Engineer: A glutamate on an exposed strand, beside an arginine and a patch of aromatic rings, marks this site on a Nudix hydrolase domain-containing protein from the Parcubacteria group.

The target sequence is: MIKGYDFIGIAAIPFLHDGKGKYLVGLRTDKCRDEHFTWEPLGGGGVKFGEKIEDAIKREVKEETGSEPFNLEYLGMREPIREHDGKKTHWIAFDYRAEVNPDEVKIMEPDKCAEIRWCTIEEIPTPRHSQFDLFLESYKNKL

The starting design, a 92-residue minibinder, is: SLTPEEKKLLKKLEKELRKIAKKTVQNPAFFEAYRHGNAEAYQEIFKIIKELEKKYGVKMSLAGAVQIFREQYLKRYKKILKAKGLSLSEVR

The predicted pose of the binder on its target:
């Protein structure tokens, strides 16, 4: 059974920041599943069975950036229902802001992330991943 | 891990890529696209690296190629700013 396809998946989506008004974004490569060459946050992923949501954030952020997030701040929930290659996906996403030390951040998955940038909200490059645009719109008053 | 022969071929690829990147960042359209993070710049880098991978028979990540381009971009940008009496720290 495949999470998000055969049953509803739970995702945790942090938007990593430096505590000084800048946020971390990364560029998706051709080796990502879809939406190649678009900008997105780093550190999001599926919550595993038996895993707490904030622990999933710590795990994924470590896997993608090598950093340890702190000051986790819950923003809200989204429920994306999407389609990929003719198959529906259904996720419930729990969205966060989370602080990291910029000096700890590295591209740990260079096959899927080509570059990172630290940006204010206004500086975020385009085009962006479709779910990232929705995230930004949903939380514009909390970022 | 890479074999010694693969490492040697990768070094040749990187050397040629650096020459191409130095020329490419002189193109005003590429420079401005990269400065703004426009996906067209990264798509061009991707096309270039795919041609070089085919030529040398070794793989290089897009992130690695982008790093080489970033180095040449920053060298060019520093020259532009210096000609205007500025530094990178003054515009970031």
């Amino acid at each position: 059974m495949i999470k998000g396809y055969d049953f509803i998946g739970i995702a945790a989506i942090p938007f990593l920041h430096d505590g000084k008004g800048k946020y971390l974004v990364g560029l998706r490569t051709d080796k990502c599943r879809d939406e190649h060459f678009t900008w997105e946050p780093l550190g999001g992923g599926g919550v595993k069975f038996g895993e707490k949501i904030e622990d999933a954030i710590k795990r994924e952020v470590k896997e993608e950036t090598g950093s340890e997030p702190f000051n986790l701040e819950y923003l809200g929930m989204r429920e994306p229902i999407r389609e990929h290659d003719g198959k529906k996906t259904h996720w419930i996403a729990f969205d966060y802001r989370a602080e990291v030390n910029p000096d700890e951040v590295k591209i740990m998955e260079p096959d899927k992330c080509a570059e990172i940038r630290w940006c204010t909200i206004e500086e975020i490059p385009t085009p962006r991943h479709s779910q990232f645009d929705l995230f930004l719109e949903s939380y514009k008053n909390k970022l | 891990s890479l074999t010694p022969e693969e490492k040697k071929l990768l070094k040749k690829l990187e050397k040629e890529l650096r020459k191409i990147a130095k020329k490419t960042v002189q193109n005003p359209a590429f420079f401005e696209a990269y400065r703004h993070g426009n996906a067209e710049a990264y798509q061009e880098i991707f096309k270039i690296i795919k041609e070089l991978e085919k030529k040398y028979g070794v793989k290089m990540s897009l992130a690695g190629a982008v790093q080489i381009f970033r180095e040449q971009y920053l060298k060019r940008y520093k020259k532009i700013l210096k000609a205007k009496g500025l530094s990178l720290s003054e515009v970031r």

How do they meet?

Analyst: Every structure and binding outcome here is a computed prediction, not an experimental measurement. Binder Y34 and Y42 hydrogen-bond to that glutamate, target E115. Binder helix 3 lies against target F37, while helix 4 covers target P110 and A114.

Engineer: Round 1 makes Y34->N, R35->E and V66->Y. In the parent, Y34 bonds to target E115, both Y34 and R35 make backbone hydrogen bonds to target R117, and V66 rests against E115. What happens?

Analyst: The design ranks far worse, with no reliable placement on the target. Losing the tyrosine's reach or crowding position 66 could contribute, but the three effects cannot be separated.

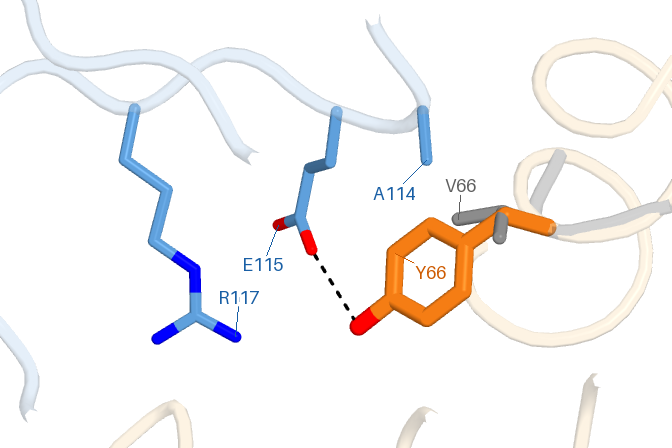
Binder V66->Y near target A114, E115 and R117, with the old side chain gray, the new one orange and target residues blue. Here and below, any dashes link polar atoms that lie close in one sampled model; the text goes by what most predictions agree on, which may be fewer bonds.

Engineer: Round 2 changes the same helix 2 pair with Y34->Q and R35->D, and adds A39->L where helix 3 meets target F37 and P127.

Analyst: This is predicted to bind much more weakly, and its position is uncertain. Glutamine may fall short of target E115, or leucine may need more room than alanine leaves.

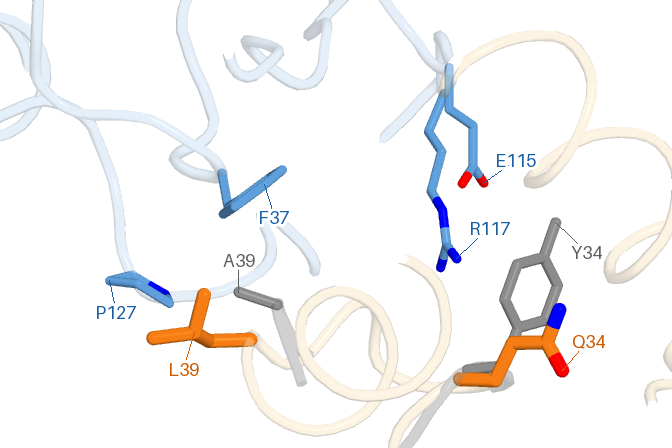
Binder A39->L and Y34->Q with target F37, E115, R117 and P127.

Engineer: Round 3 is Y42->L alone. This helix 3 tyrosine lies against target L27, F37, W39 and E115, and hydrogen-bonds to E115 and R117.

Analyst: It is expected to hurt badly. Leucine keeps only the contact with target L27, and the binder shifts. Helix 4 gains contacts with target T29, D30 and A114, but binder G37, A39 and Q43 lose theirs with target W39, P127 and F37, respectively. The tyrosine probably sets how the whole binder sits.

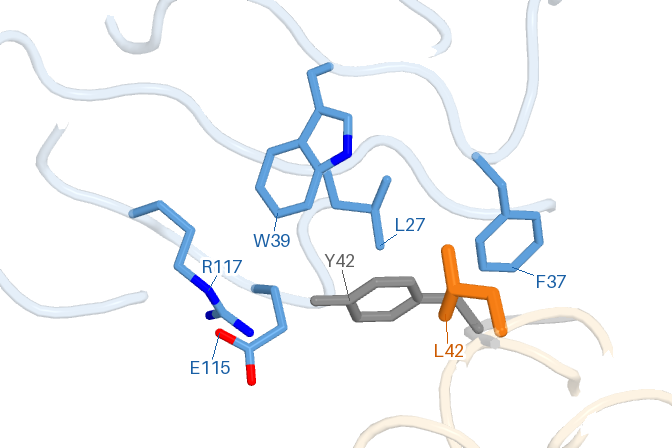
Binder Y42->L among target L27, F37, W39, E115 and R117.

Engineer: Round 4 combines R35->Q, F46->Y and R70->D. R35 has its backbone bond to target R117, F46 leans on target D30 and F37, and R70 on helix 4 grazes target E115.

Analyst: Together they are predicted to weaken binding greatly, leaving no clear docking arrangement. An aspartate near target E115 could be repelled, though this round does not isolate it.

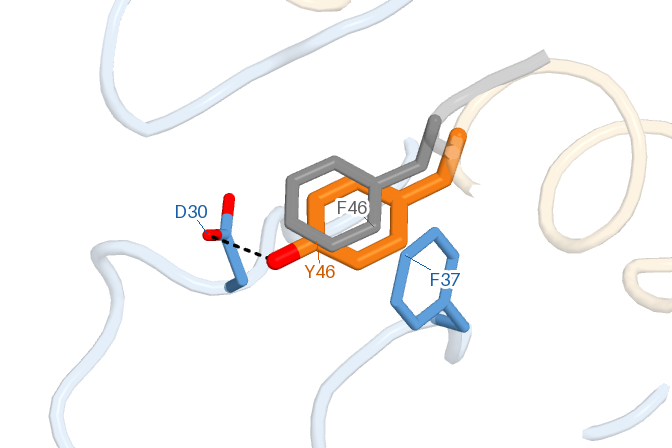
Binder F46->Y beside target D30 and F37.

Engineer: What about round 5, with G37->F, Y42->R and R70->L? Binder G37, in a loop, makes a backbone hydrogen bond to target W39. Y42 bridges target E115 and R117, and R70 lies just within reach of E115.

Analyst: The variant ranks far worse and cannot be placed with confidence. Arginine at 42 might pair with target E115, but it would also put a positive charge beside R117 and remove an aromatic ring.

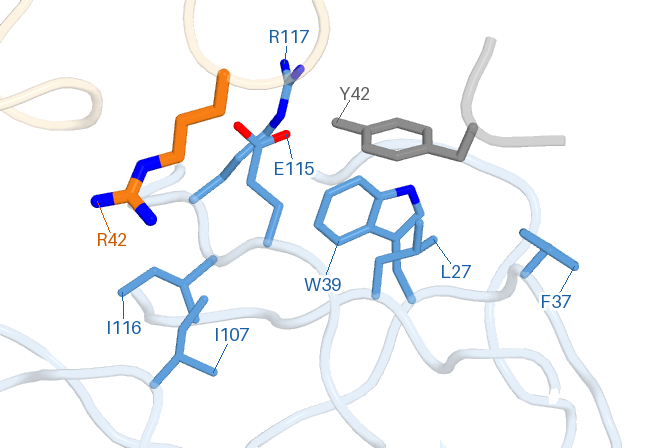
Binder Y42->R, overlaid on the parent's pose, with target L27, F37, W39, I107, E115, I116 and R117.

Engineer: Round 6 is L2->K, in the binder's opening loop, with no lasting target contact.

Analyst: That is predicted to be harmless, ranking about level with the parent, and is not carried forward. Lysine makes no steady contact either, which probably explains the indifference.

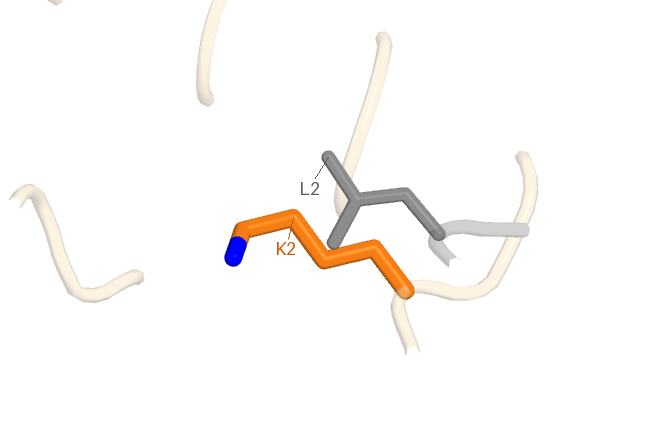
Binder L2->K, with no target residue close enough to draw.

Engineer: Round 7 tries V66->T, where helix 4 rests on target E115.

Analyst: It is predicted to bind far more weakly. Threonine trades that packing for a hydrogen bond to the backbone of target A114. The two side chains are similar in shape, so polarity is the likely problem: a new bond may not repay the cost of taking a hydroxyl out of water.

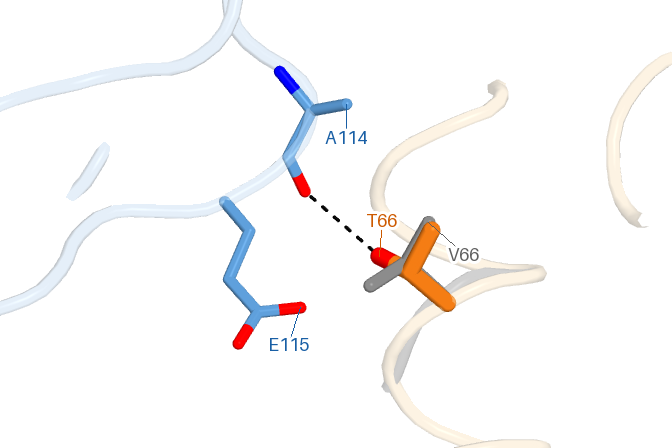
Binder V66->T beside target A114 and E115.

Engineer: Round 8 is Y42->F, at the tyrosine that covers target L27, F37 and W39 and bonds to E115 and R117.

Analyst: This is predicted to be very harmful, and no dependable pose remains. Only the hydroxyl is removed, which suggests that its hydrogen bonds are central and that the ring alone is insufficient.

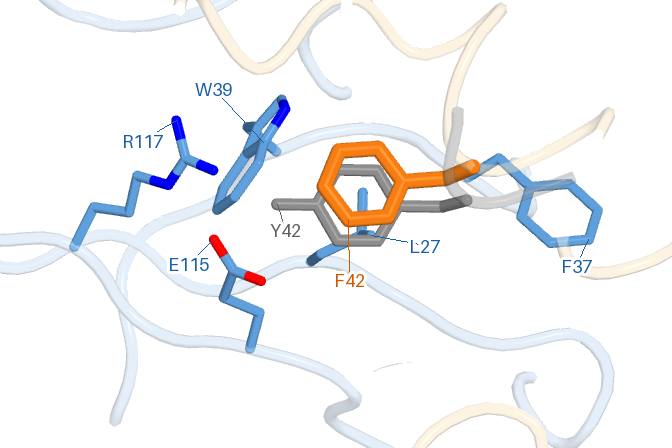
Binder Y42->F among target L27, F37, W39, E115 and R117.

Engineer: Round 9 joins G37->D, Y42->L and F46->L. These positions supply the backbone bond to target W39, the bonds to E115 and R117, and packing against D30 and F37.

Analyst: The combination ranks far worse, with its placement unresolved. Y42->L is already very damaging alone, so this says little about the other two mutations.

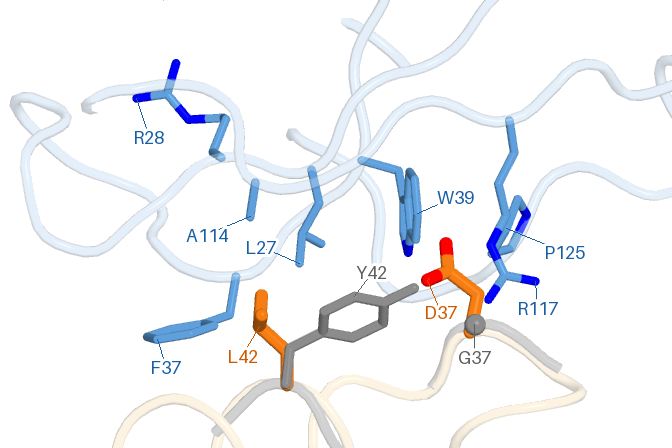
Binder Y42->L and G37->D, overlaid on the parent's pose, with target L27, R28, F37, W39, A114, R117 and P125.

Engineer: Round 10 brings Y34->W, A39->F and Q43->M. Y34 bonds to target E115 and R117, A39 touches target F37 and P127, and Q43 also meets F37.

Analyst: These are expected to hurt greatly, and no trustworthy complex emerges. The larger rings may not fit, and tryptophan lacks the tyrosine hydroxyl, but no single mutation can be blamed.

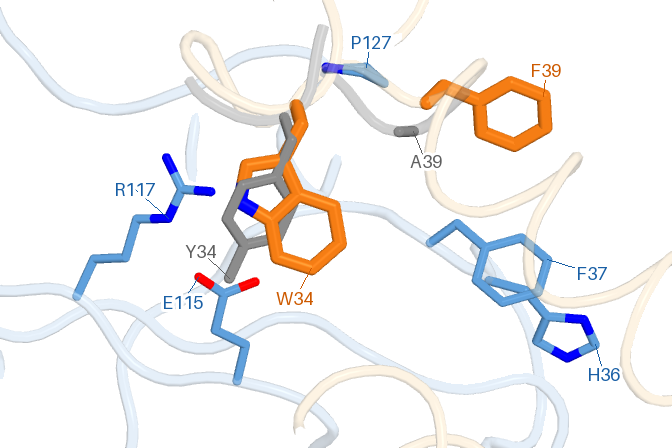
Binder A39->F and Y34->W with target H36, F37, E115, R117 and P127.

Engineer: Round 11 is I49->M, on helix 3, where isoleucine has no steady contact with the target.

Analyst: It is predicted to bind more tightly and becomes the new parent. Methionine has no steady target contact either, so contacts do not explain the gain. Its flexible, unbranched chain might let the binder's helices settle differently.

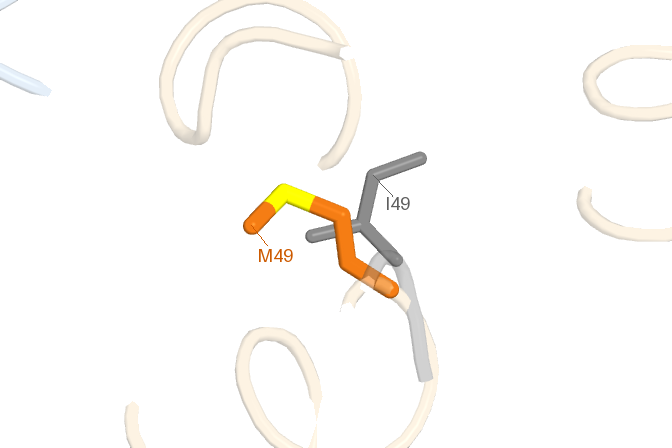
Binder I49->M, with no target residue near enough to show.

Engineer: With M49 in place, round 12 makes F46->L, where the helix 3 ring lies against target D30 and F37.

Analyst: That is predicted to weaken binding sharply, and the pose becomes uncertain. Leucine is smaller and not aromatic, so it may offer too little packing in this particular parent.

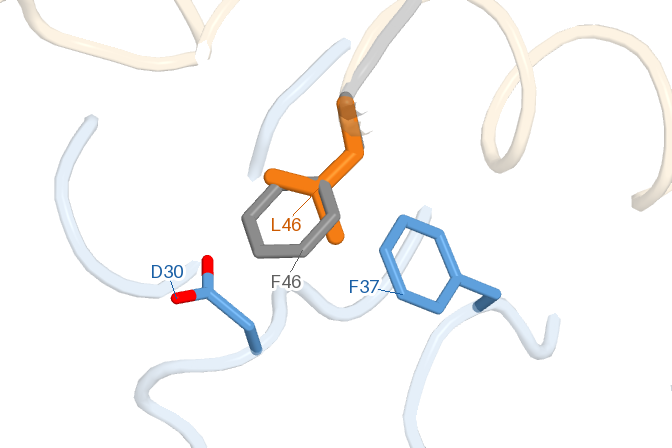
Binder F46->L, overlaid on the parent's pose, beside target D30 and F37.

Engineer: Round 13 has Y34->H, G37->E and L62->W. Y34 engages target E115 and R117, G37 bonds to target W39, and L62 on helix 4 nestles among target T29, F37 and A114.

Analyst: It ranks far below the parent, without a convincing docked position. Tryptophan may overfill the leucine's space, or the loop may need glycine's backbone freedom.

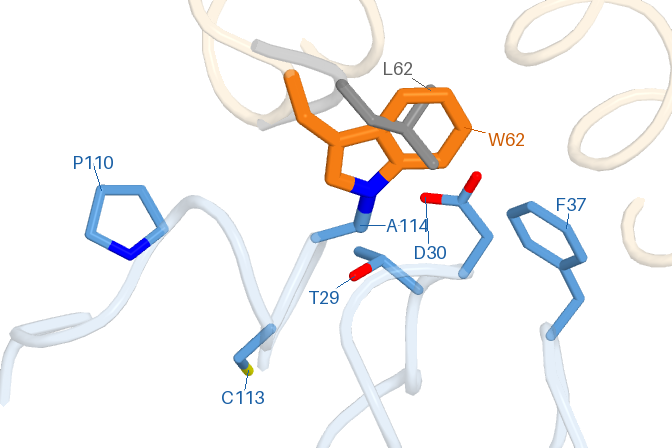
Binder L62->W with target T29, D30, F37, P110, C113 and A114.

Engineer: Round 14 uses R35->Q, G37->L and V66->N. The first two positions make backbone bonds to target R117 and W39, and the third touches E115.

Analyst: The set is predicted to be very harmful, and its contacts cannot be read reliably. Asparagine puts a polar group at 66, as threonine does, though the other two mutations could matter as much.

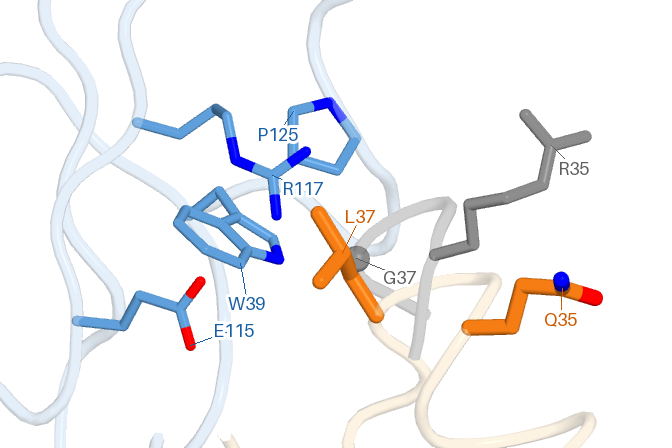
Binder G37->L and R35->Q with target W39, E115, R117 and P125.

Engineer: And round 15, with R35->H, V66->L and R92->M? R35 bonds to target R117 and V66 meets target E115, while the terminal R92 has no regular partner.

Analyst: This variant is predicted to bind much more weakly, with no well-defined pose. Every replacement of R35 so far fares poorly, but always alongside other mutations, so the importance of its side chain remains open.

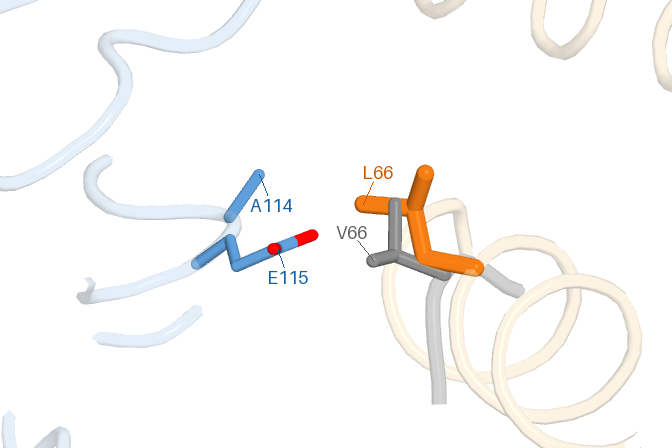
Binder V66->L beside target A114 and E115.

Engineer: Round 16 is L62->Y alone, at the leucine touching target T29, F37 and A114.

Analyst: It ranks far worse. Tyrosine reaches the same three residues, but binder Y42 loses its packing against target F37, and binder A63 loses target A114. The bigger ring probably pushes its neighbors off the surface.

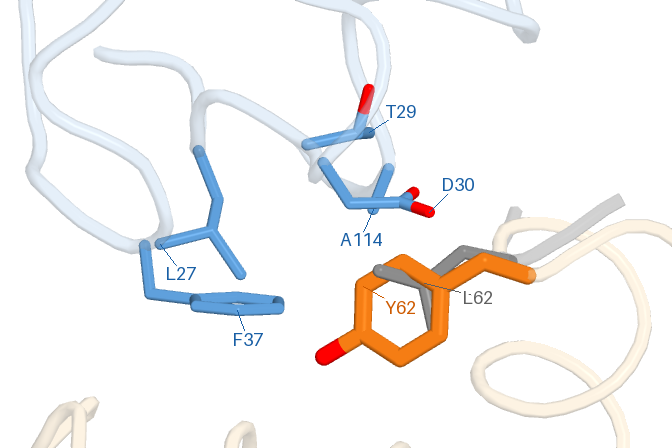
Binder L62->Y with target L27, T29, D30, F37 and A114.

Engineer: Round 17 tries S61->P in the loop before helix 4, where serine only brushes target D111.

Analyst: It is predicted to leave binding about the same, so the parent stays. Proline rests against target P110, but that small nonpolar contact apparently adds little by itself.

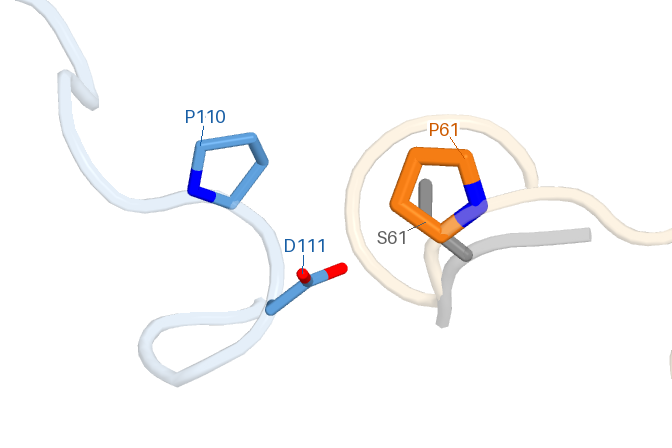
Binder S61->P beside target P110 and D111.

Engineer: Round 18 is V66->A, again at the valine against target E115.

Analyst: This is predicted to be harmless, with no real gain, and is not kept. Alanine just grazes target A114, and binder Y42 loses its packing against target F37. That same loss therefore seems insufficient to explain round 16. Position 66 appears to tolerate shrinking better than added polarity.

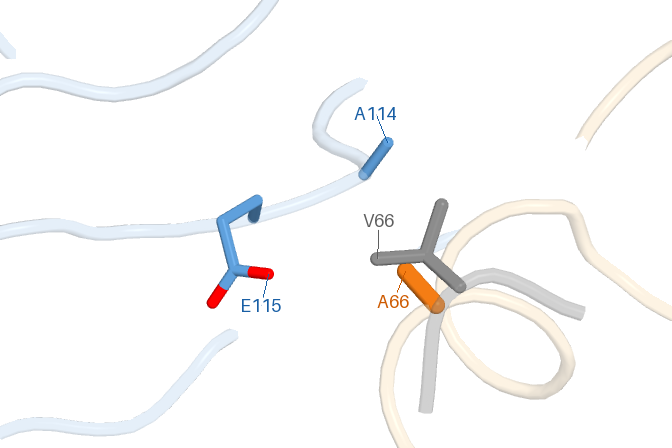
Binder V66->A beside target A114 and E115.

Engineer: Round 19 combines H36->F, F46->L and S61->P. Binder H36 on helix 2 lightly touches target R117 and P125, F46 lies against target D30 and F37, and S61 brushes target D111.

Analyst: The trio is predicted to strengthen binding, and all three are kept. Binder F36 skims target R117, P125 and T126, L46 holds target D30 and F37, and P61 lies against target P110 and D111. Binder V66 gains target A114, while A39 loses target P127. Since F46->L alone is predicted to be very harmful and S61->P alone neutral, the effects may depend on each other. H36->F is never tried alone, so it cannot take the credit.

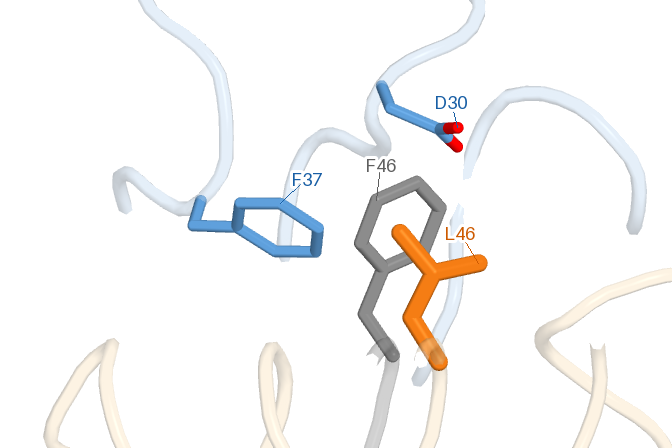
Binder F46->L beside target D30 and F37.

Engineer: Which design is best overall?

Analyst: The round 19 design, carrying H36->F, F46->L, I49->M and S61->P. It ranks far better than the start, and its interface is predicted with confidence.

Its sequence is: SLTPEEKKLLKKLEKELRKIAKKTVQNPAFFEAYRFGNAEAYQEILKIMKELEKKYGVKMPLAGAVQIFREQYLKRYKKILKAKGLSLSEVR

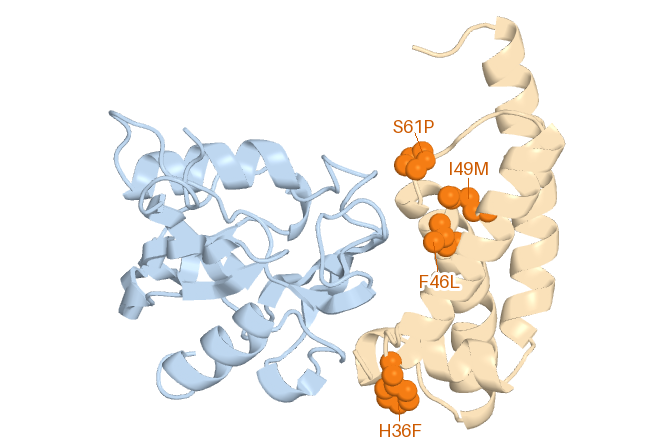
The final complex, with the target pale blue, the binder pale orange and side chains that differ from the start as orange spheres.

Engineer: What does this target want from a binder?

Analyst: The predictions favor tyrosine at binder position 42 above all, with its ring against target L27, F37 and W39 and its hydroxyl bonding to E115 and R117. The best design also keeps binder Y34 bonded to target E115, a salt bridge from R70 to that glutamate, and backbone bonds from Y34, R35 and G37, though these positions are only ever changed in groups.

Around that core, the predictions favor nonpolar side chains of modest size: leucine at 62, valine or alanine at 66, and methionine at 49, away from the contacts. Leucine at 46 is favored only in the design that also has F36 and P61. They argue against removing the hydroxyl at 42, putting a large ring at 62 or making 66 polar.